Side-chain swaps in a nanobody against a mosquito trafficking protein

The site posed a problem of mixed chemistry: along a helix and its neighboring strand and loops, acidic and polar side chains sat among aliphatic groups, aromatic rings and prolines. Covering such a surface sheds water from the greasy parts, but also takes it from polar groups that then need partners. The target was trafficking protein particle complex subunit 2-like protein from the Culex pipiens complex.

Target sequence: MCACVSIIGKDNSPLYIATANVDKEIELQYQVHASLDVIEEKCASSQKQNADGRELYLGLLNSTEIYKIYGYVTNTKVKFVIVIDSSNTSFRENEVRSMFRNLHSLYTDAVCNPFYIPGEPLTSKAFDSNVRNIITTN

Starting nanobody: QVQLQESGGGLVQAGGSLRLSCAASGSISRIDYMGWYRQAPGKEREFVAAIYYNGTPRYADSVKGRFTISRDNAKNTVYLQMNSLKPEDTAVYYCAVLAYTPRYDLYWGQGTQVTVSS

All structures and binding outcomes here were computed, and none was measured. Numbering runs sequentially along each chain, without an antibody scheme. Each mutant was compared with its parent, the best design up to that point. Swaps are always in the nanobody, and target residues are marked as such.

The first mutant was N54A/L98Y/Y104P/D105Y. In CDR2, N54 hydrogen-bonded to target E120 and lay against P121. In CDR3, L98 covered target Q29 and Y30, Y104 met target H33, and D105 grazed target Y30. The result was a large predicted loss, with no reliable pose. Proline may have distorted CDR3, but no swap could be blamed alone.

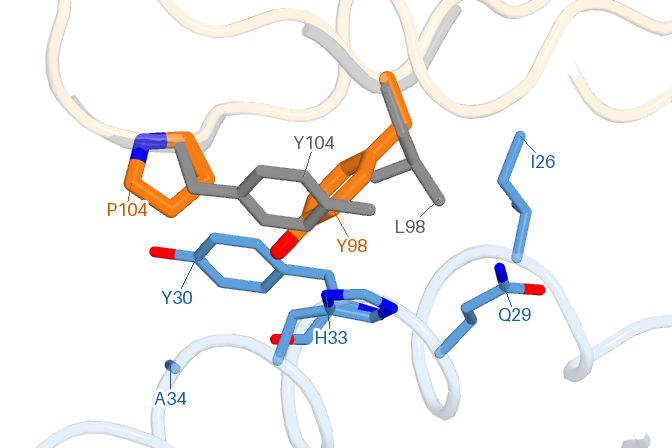
L98Y and Y104P on the parent's pose near target Q29, Y30 and H33, with old side chains gray, new ones orange and target residues blue. Each close-up shows one of several predicted models, with close polar atoms joined by dashes; the text follows the consensus of the predictions, so the two can differ.

R30G/Y33R/T56I/L106H touched all three loops. Y33, in CDR1, hydrogen-bonded to target E25 and rested on I26, while L106 covered target I26 and E27. R30 and T56 brushed target N12 and T123, respectively. This mutant was predicted to bind far worse and could not be placed with confidence. Crowding polar groups around the hydrophobic target I26 was one possible cause.

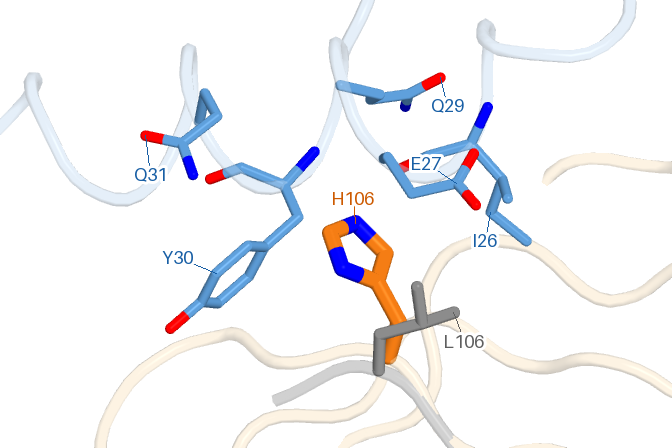
L106H on the parent's pose, beside target I26, E27 and Y30.

Y33Q/Y52L/T56F/L106V again changed the residues near target E25, I26, E27 and T123, along with Y52 in CDR2, which leaned on target P121. The swaps were predicted to impair binding severely. No dependable pose emerged, perhaps because smaller side chains left too much surface uncovered.

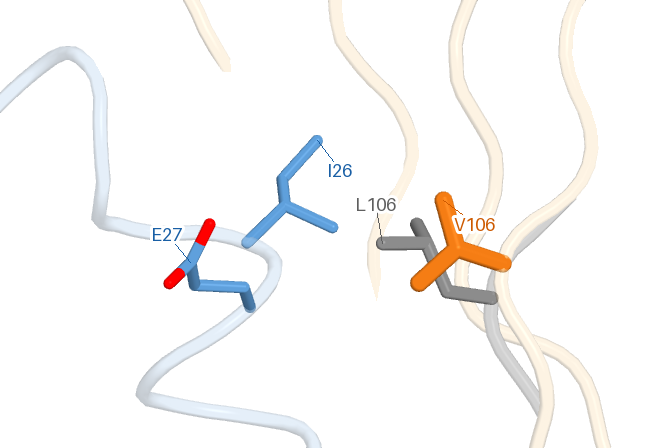
L106V beside target I26 and E27.

Y33N changed only the tyrosine that spanned target E25 and I26. It gave a large predicted loss and no settled pose. Asparagine can form hydrogen bonds, but probably lacked the reach and broad face of the ring. Losing that ring might also have accounted for the previous two results.

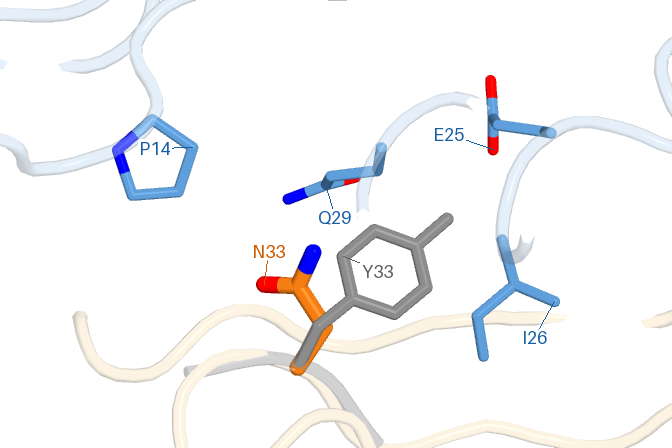
Y33N on the parent's pose, facing target E25 and I26.

Next came Y33Q/R58P/V97Y/Y104L. Besides the tyrosines on target I26 and H33, it replaced V97, which skimmed target I26, and R58 of CDR2, which formed a salt bridge with target E25 near the like-charged R132. Predicted binding was much worse, and the pose was uncertain. Removing both Y33 and R58 plausibly left target E25 without partners.

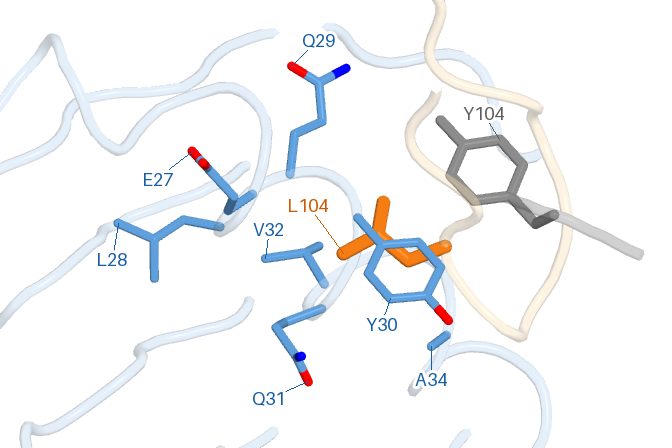
Y104L on the parent's pose, near target Y30 and A34.

Y33R/T56I/R58K/L98K altered the partners of target E25 and I26, the threonine near target T123, and the leucine over target Q29 and Y30. A large predicted loss followed, without a trustworthy pose. Extra positive charge evidently did not compensate for the ring and the leucine, despite the acidic residues nearby.

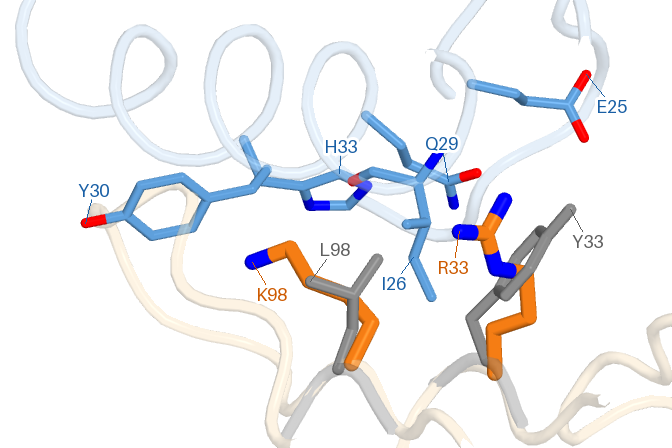
L98K and Y33R on the parent's pose, with target E25, I26, Q29 and Y30.

Y104W enlarged the CDR3 aromatic that lay against target H33. It was predicted to improve binding and became the parent. W104 kept that contact while the pose shifted: Y52 left target P121 and took over the hydrogen bond to target E25 from Y33, which now packed against that glutamate. The broader indole may have seated the nanobody better. The exchange also suggested that Y33 mattered more for its ring than its hydroxyl.

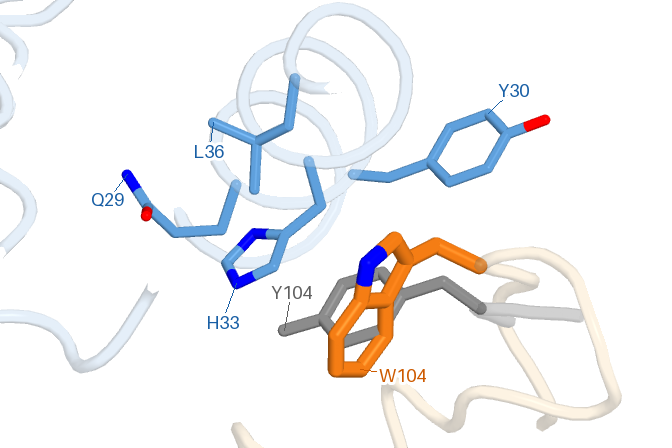
Y104W beside target Y30 and H33.

R30N shortened a CDR1 arginine in glancing contact with target D11 and N12. The mutant was predicted to bind worse. N30 made no lasting contact, the pose moved, and Y33 lost its packing on target E25. The arginine may have offered a loose attraction to the acidic target D11.

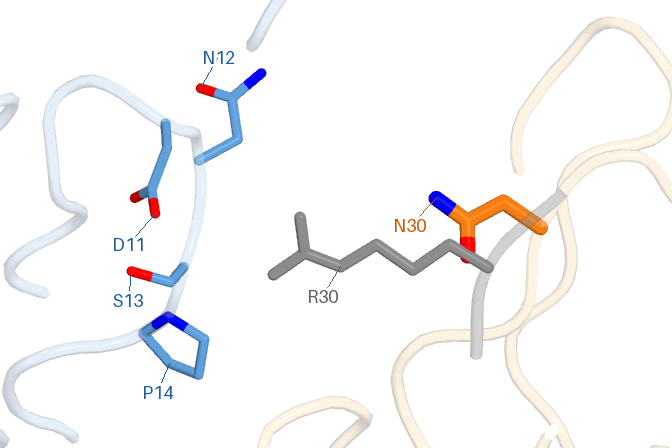
R30N near target D11 and N12.

In Y53F/T56I/D105G/L106I, the old Y53 had no consistent contact, T56 grazed target P121, D105 grazed target Y30, and L106 sat on target I26. The set brought a predicted gain and was carried forward. In a shifted pose, I56 covered target P14 and P121, and I106 spanned target I26, E27 and Y30. Y52, N54 and W104 gained packing on target Q29, P14 and Y30, respectively, while F53 and G105 stayed peripheral. Better hydrophobic fit was a likely reason, though this mutant did not separate the swaps.

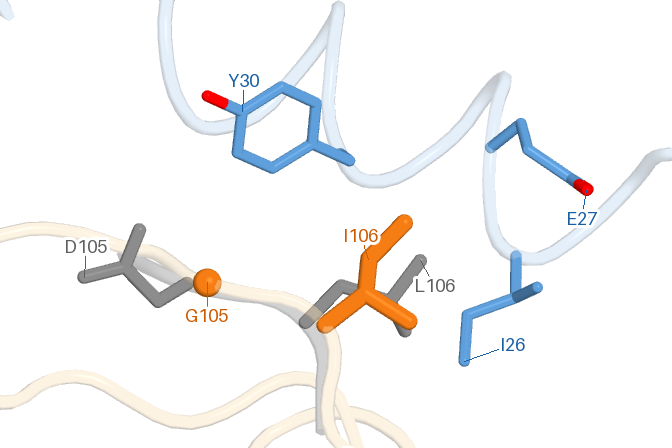
L106I and D105G beside target I26, E27 and Y30.

L98M replaced the branched side chain lying across target Q29, Y30 and H33. The swap was predicted to impair binding. Methionine touched the same residues, so the contacts did not explain the difference.

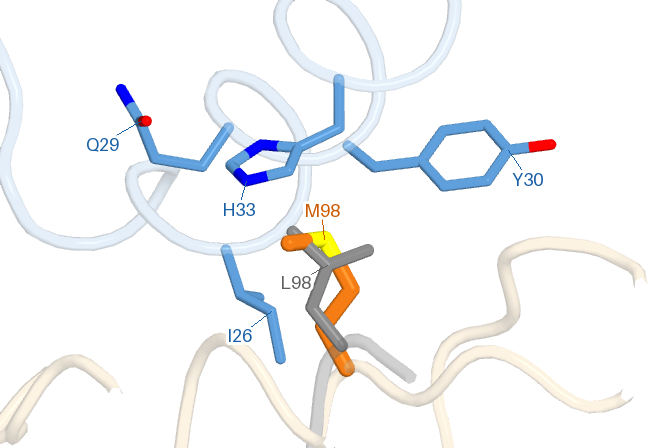
L98M among target Q29, Y30 and H33.

R58Y removed the arginine that paired with target E25, hydrogen-bonded to the target I17 backbone and sat near target R132. The predicted loss was large. Y58 packed against target V22 and hydrogen-bonded to R132, but Y52 lost packing on target Q29, as did N54 and I56 on target P14. The arginine's polar bonds seemed worth more than relief from charge repulsion.

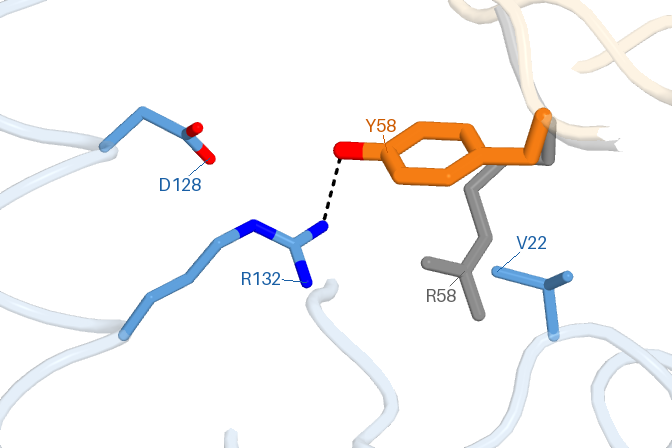
R58Y near target V22, D128 and R132, with the parent laid onto the new pose.

Y33F/Y52E/R58Q/L98F changed the residues gathered around target E25, plus the leucine over target Q29, Y30 and H33. By then Y52 also covered target P14, I17 and Q29. The mutant was predicted to bind far worse, and no clear pose formed. A new carboxylate near target E25, with the salt bridge gone, was a plausible source of repulsion.

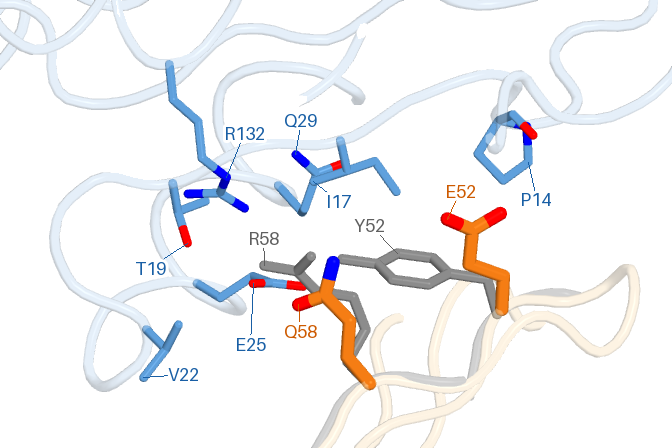
R58Q and Y52E on the parent's pose, near target I17, E25 and R132.

I106L restored the original residue where isoleucine touched target I26, E27 and Y30. This was a predicted loss. Leucine lost contact with target E27, and CDR2 packing on target P14 and Q29 thinned. The beta-branched shape apparently helped hold the pose, which supported a share for L106I in the earlier gain.

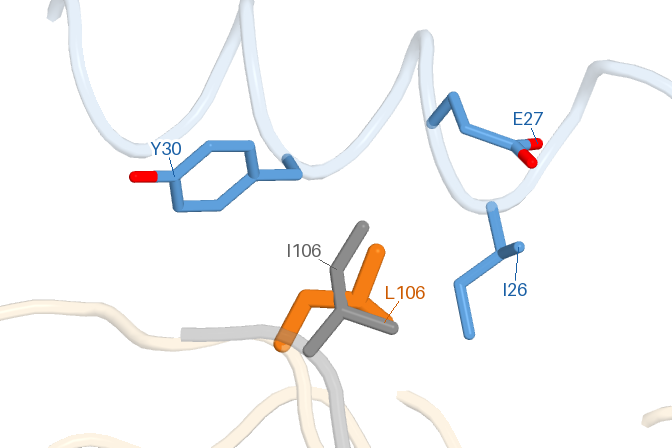
I106L beside target I26, E27 and Y30.

R30T/Y52R/N54W/I106N replaced hydrogen-bond partners of the target N12 backbone, E25 side chain and P14 backbone, together with the isoleucine on target I26. It was predicted to impair binding greatly and yielded no credible pose. Bulk in CDR2 or polarity at position 106 could each have contributed.

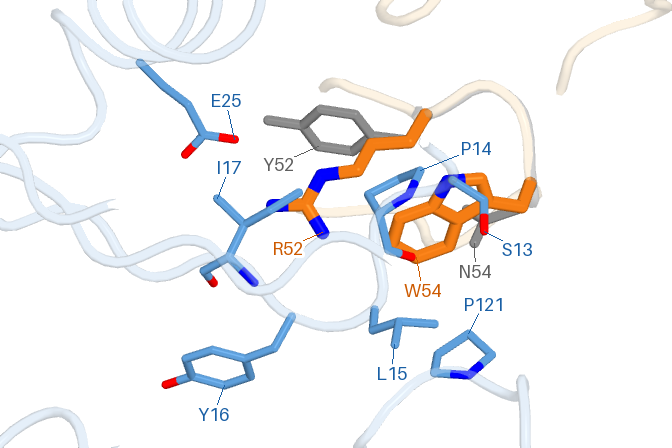
Y52R and N54W on the parent's pose, near target P14, I17 and E25.

Y33E/Y52M/R58E/I106V revisited the side chains surrounding target E25 and the one spanning target I26, E27 and Y30. Predicted binding fell sharply, leaving the pose unresolved. The added glutamates would probably have repelled target E25, although aromatic packing was removed too.

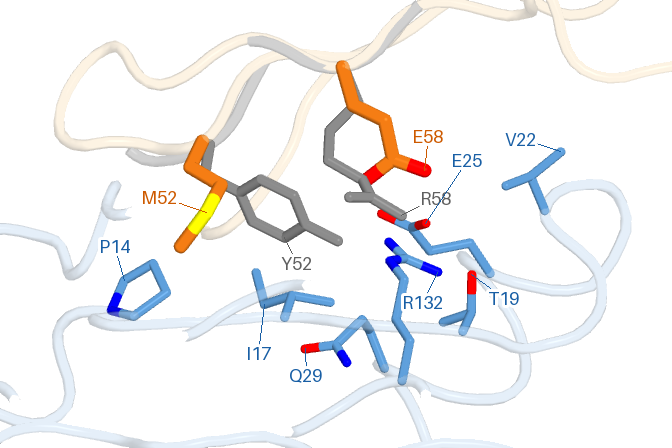
R58E and Y52M on the parent's pose, near target I17, E25 and R132.

D32L swapped a CDR1 aspartate that hydrogen-bonded to and lay against target H33. The mutant was predicted to bind better and became the parent. L32 bridged target P14 and H33, I56 reached target I17, and L98 traded target H33 for I26. Framework Y37 gained a hydrogen bond to the target D23 backbone. Nonpolar coverage probably outweighed the lost bond, since a carboxylate is costly to strip of water.

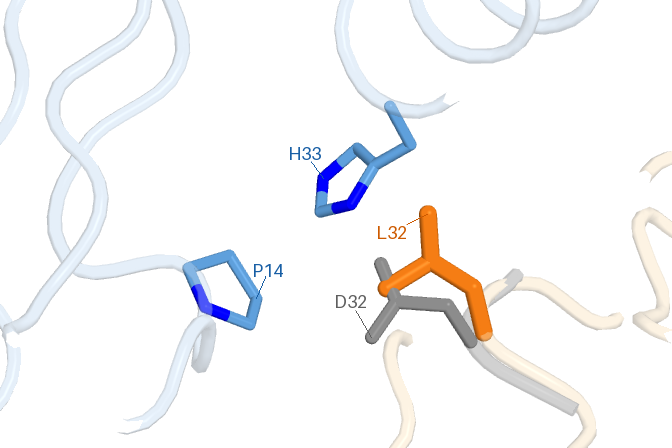
D32L with target P14 and H33.

Y52A cut back the ring that covered target P14, I17 and Q29 and hydrogen-bonded to E25. A large predicted loss resulted. A52 had no stable contact, and I56 came away from target P14 and I17. Y33 and R58 gained packing on target E25, but apparently could not replace a residue that supplied both surface and a hydrogen bond.

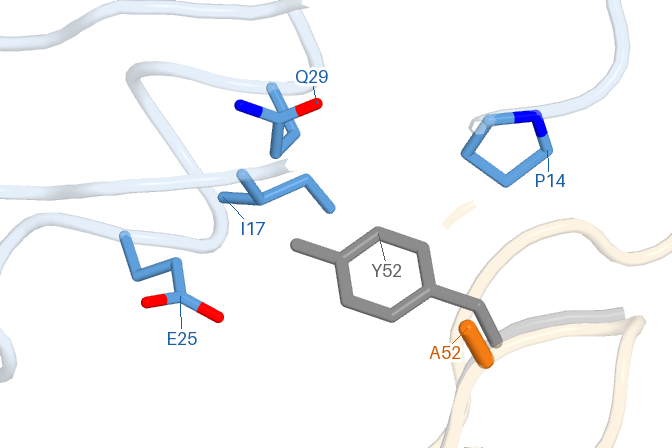
Y52A among target P14, I17, E25 and Q29.

N54D changed the amide that rested on target P14 and hydrogen-bonded to its backbone. It was predicted to impair binding. D54 only brushed target P14 and P121, and I56 lost its packing on target P14 and I17. Aspartate has a similar shape, but presumably could not donate the bond to the backbone carbonyl.

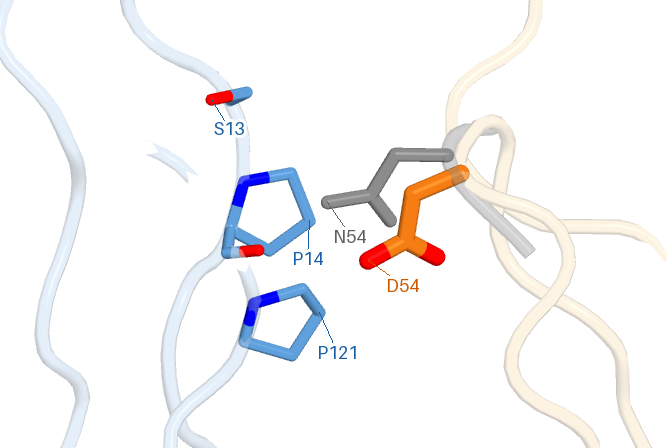
N54D near target P14 and P121.

The best design overall carried D32L/Y53F/T56I/Y104W/D105G/L106I. It was predicted to bind far better than the start, with a confidently modelled interface.

Final sequence: QVQLQESGGGLVQAGGSLRLSCAASGSISRILYMGWYRQAPGKEREFVAAIYFNGIPRYADSVKGRFTISRDNAKNTVYLQMNSLKPEDTAVYYCAVLAYTPRWGIYWGQGTQVTVSS

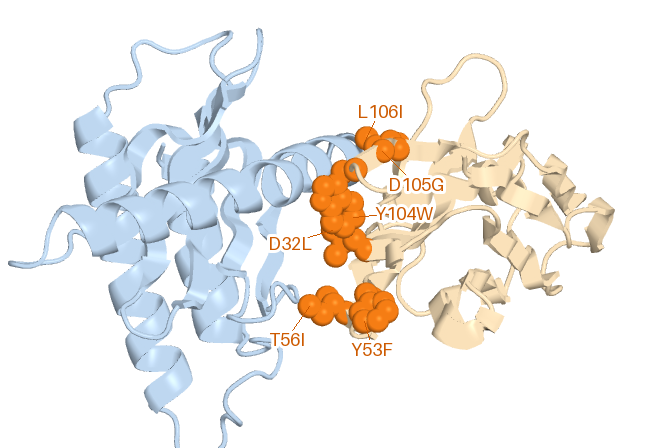
The whole final complex, with the target pale blue, the nanobody pale orange and side chains that differ from the start as orange spheres.

The predictions favored hydrophobic cover along the target helix. Y33 and L98 lay on target I26, tryptophan at 104 covered target Y30, H33 and A34, and isoleucine at 106 spanned target I26, E27 and Y30. Framework Y37 and F47, never varied, held the region around target D23. Near target P14, the preferred residues were leucine at 32 and a hydrogen-bond-donating amide at 54, with isoleucine at 56 supported only as part of a set. Target E25 was best served by tyrosine at 52 and arginine at 58, and arginine was also preferred to asparagine at 30.

The predictions argued against shrinking the rings at 33 and 52, giving up the salt bridge at 58, and placing acid at 32, at 54 or, less certainly, near target E25. Shape counted even among similar greasy side chains, with leucine favored over methionine at 98 and isoleucine over leucine at 106.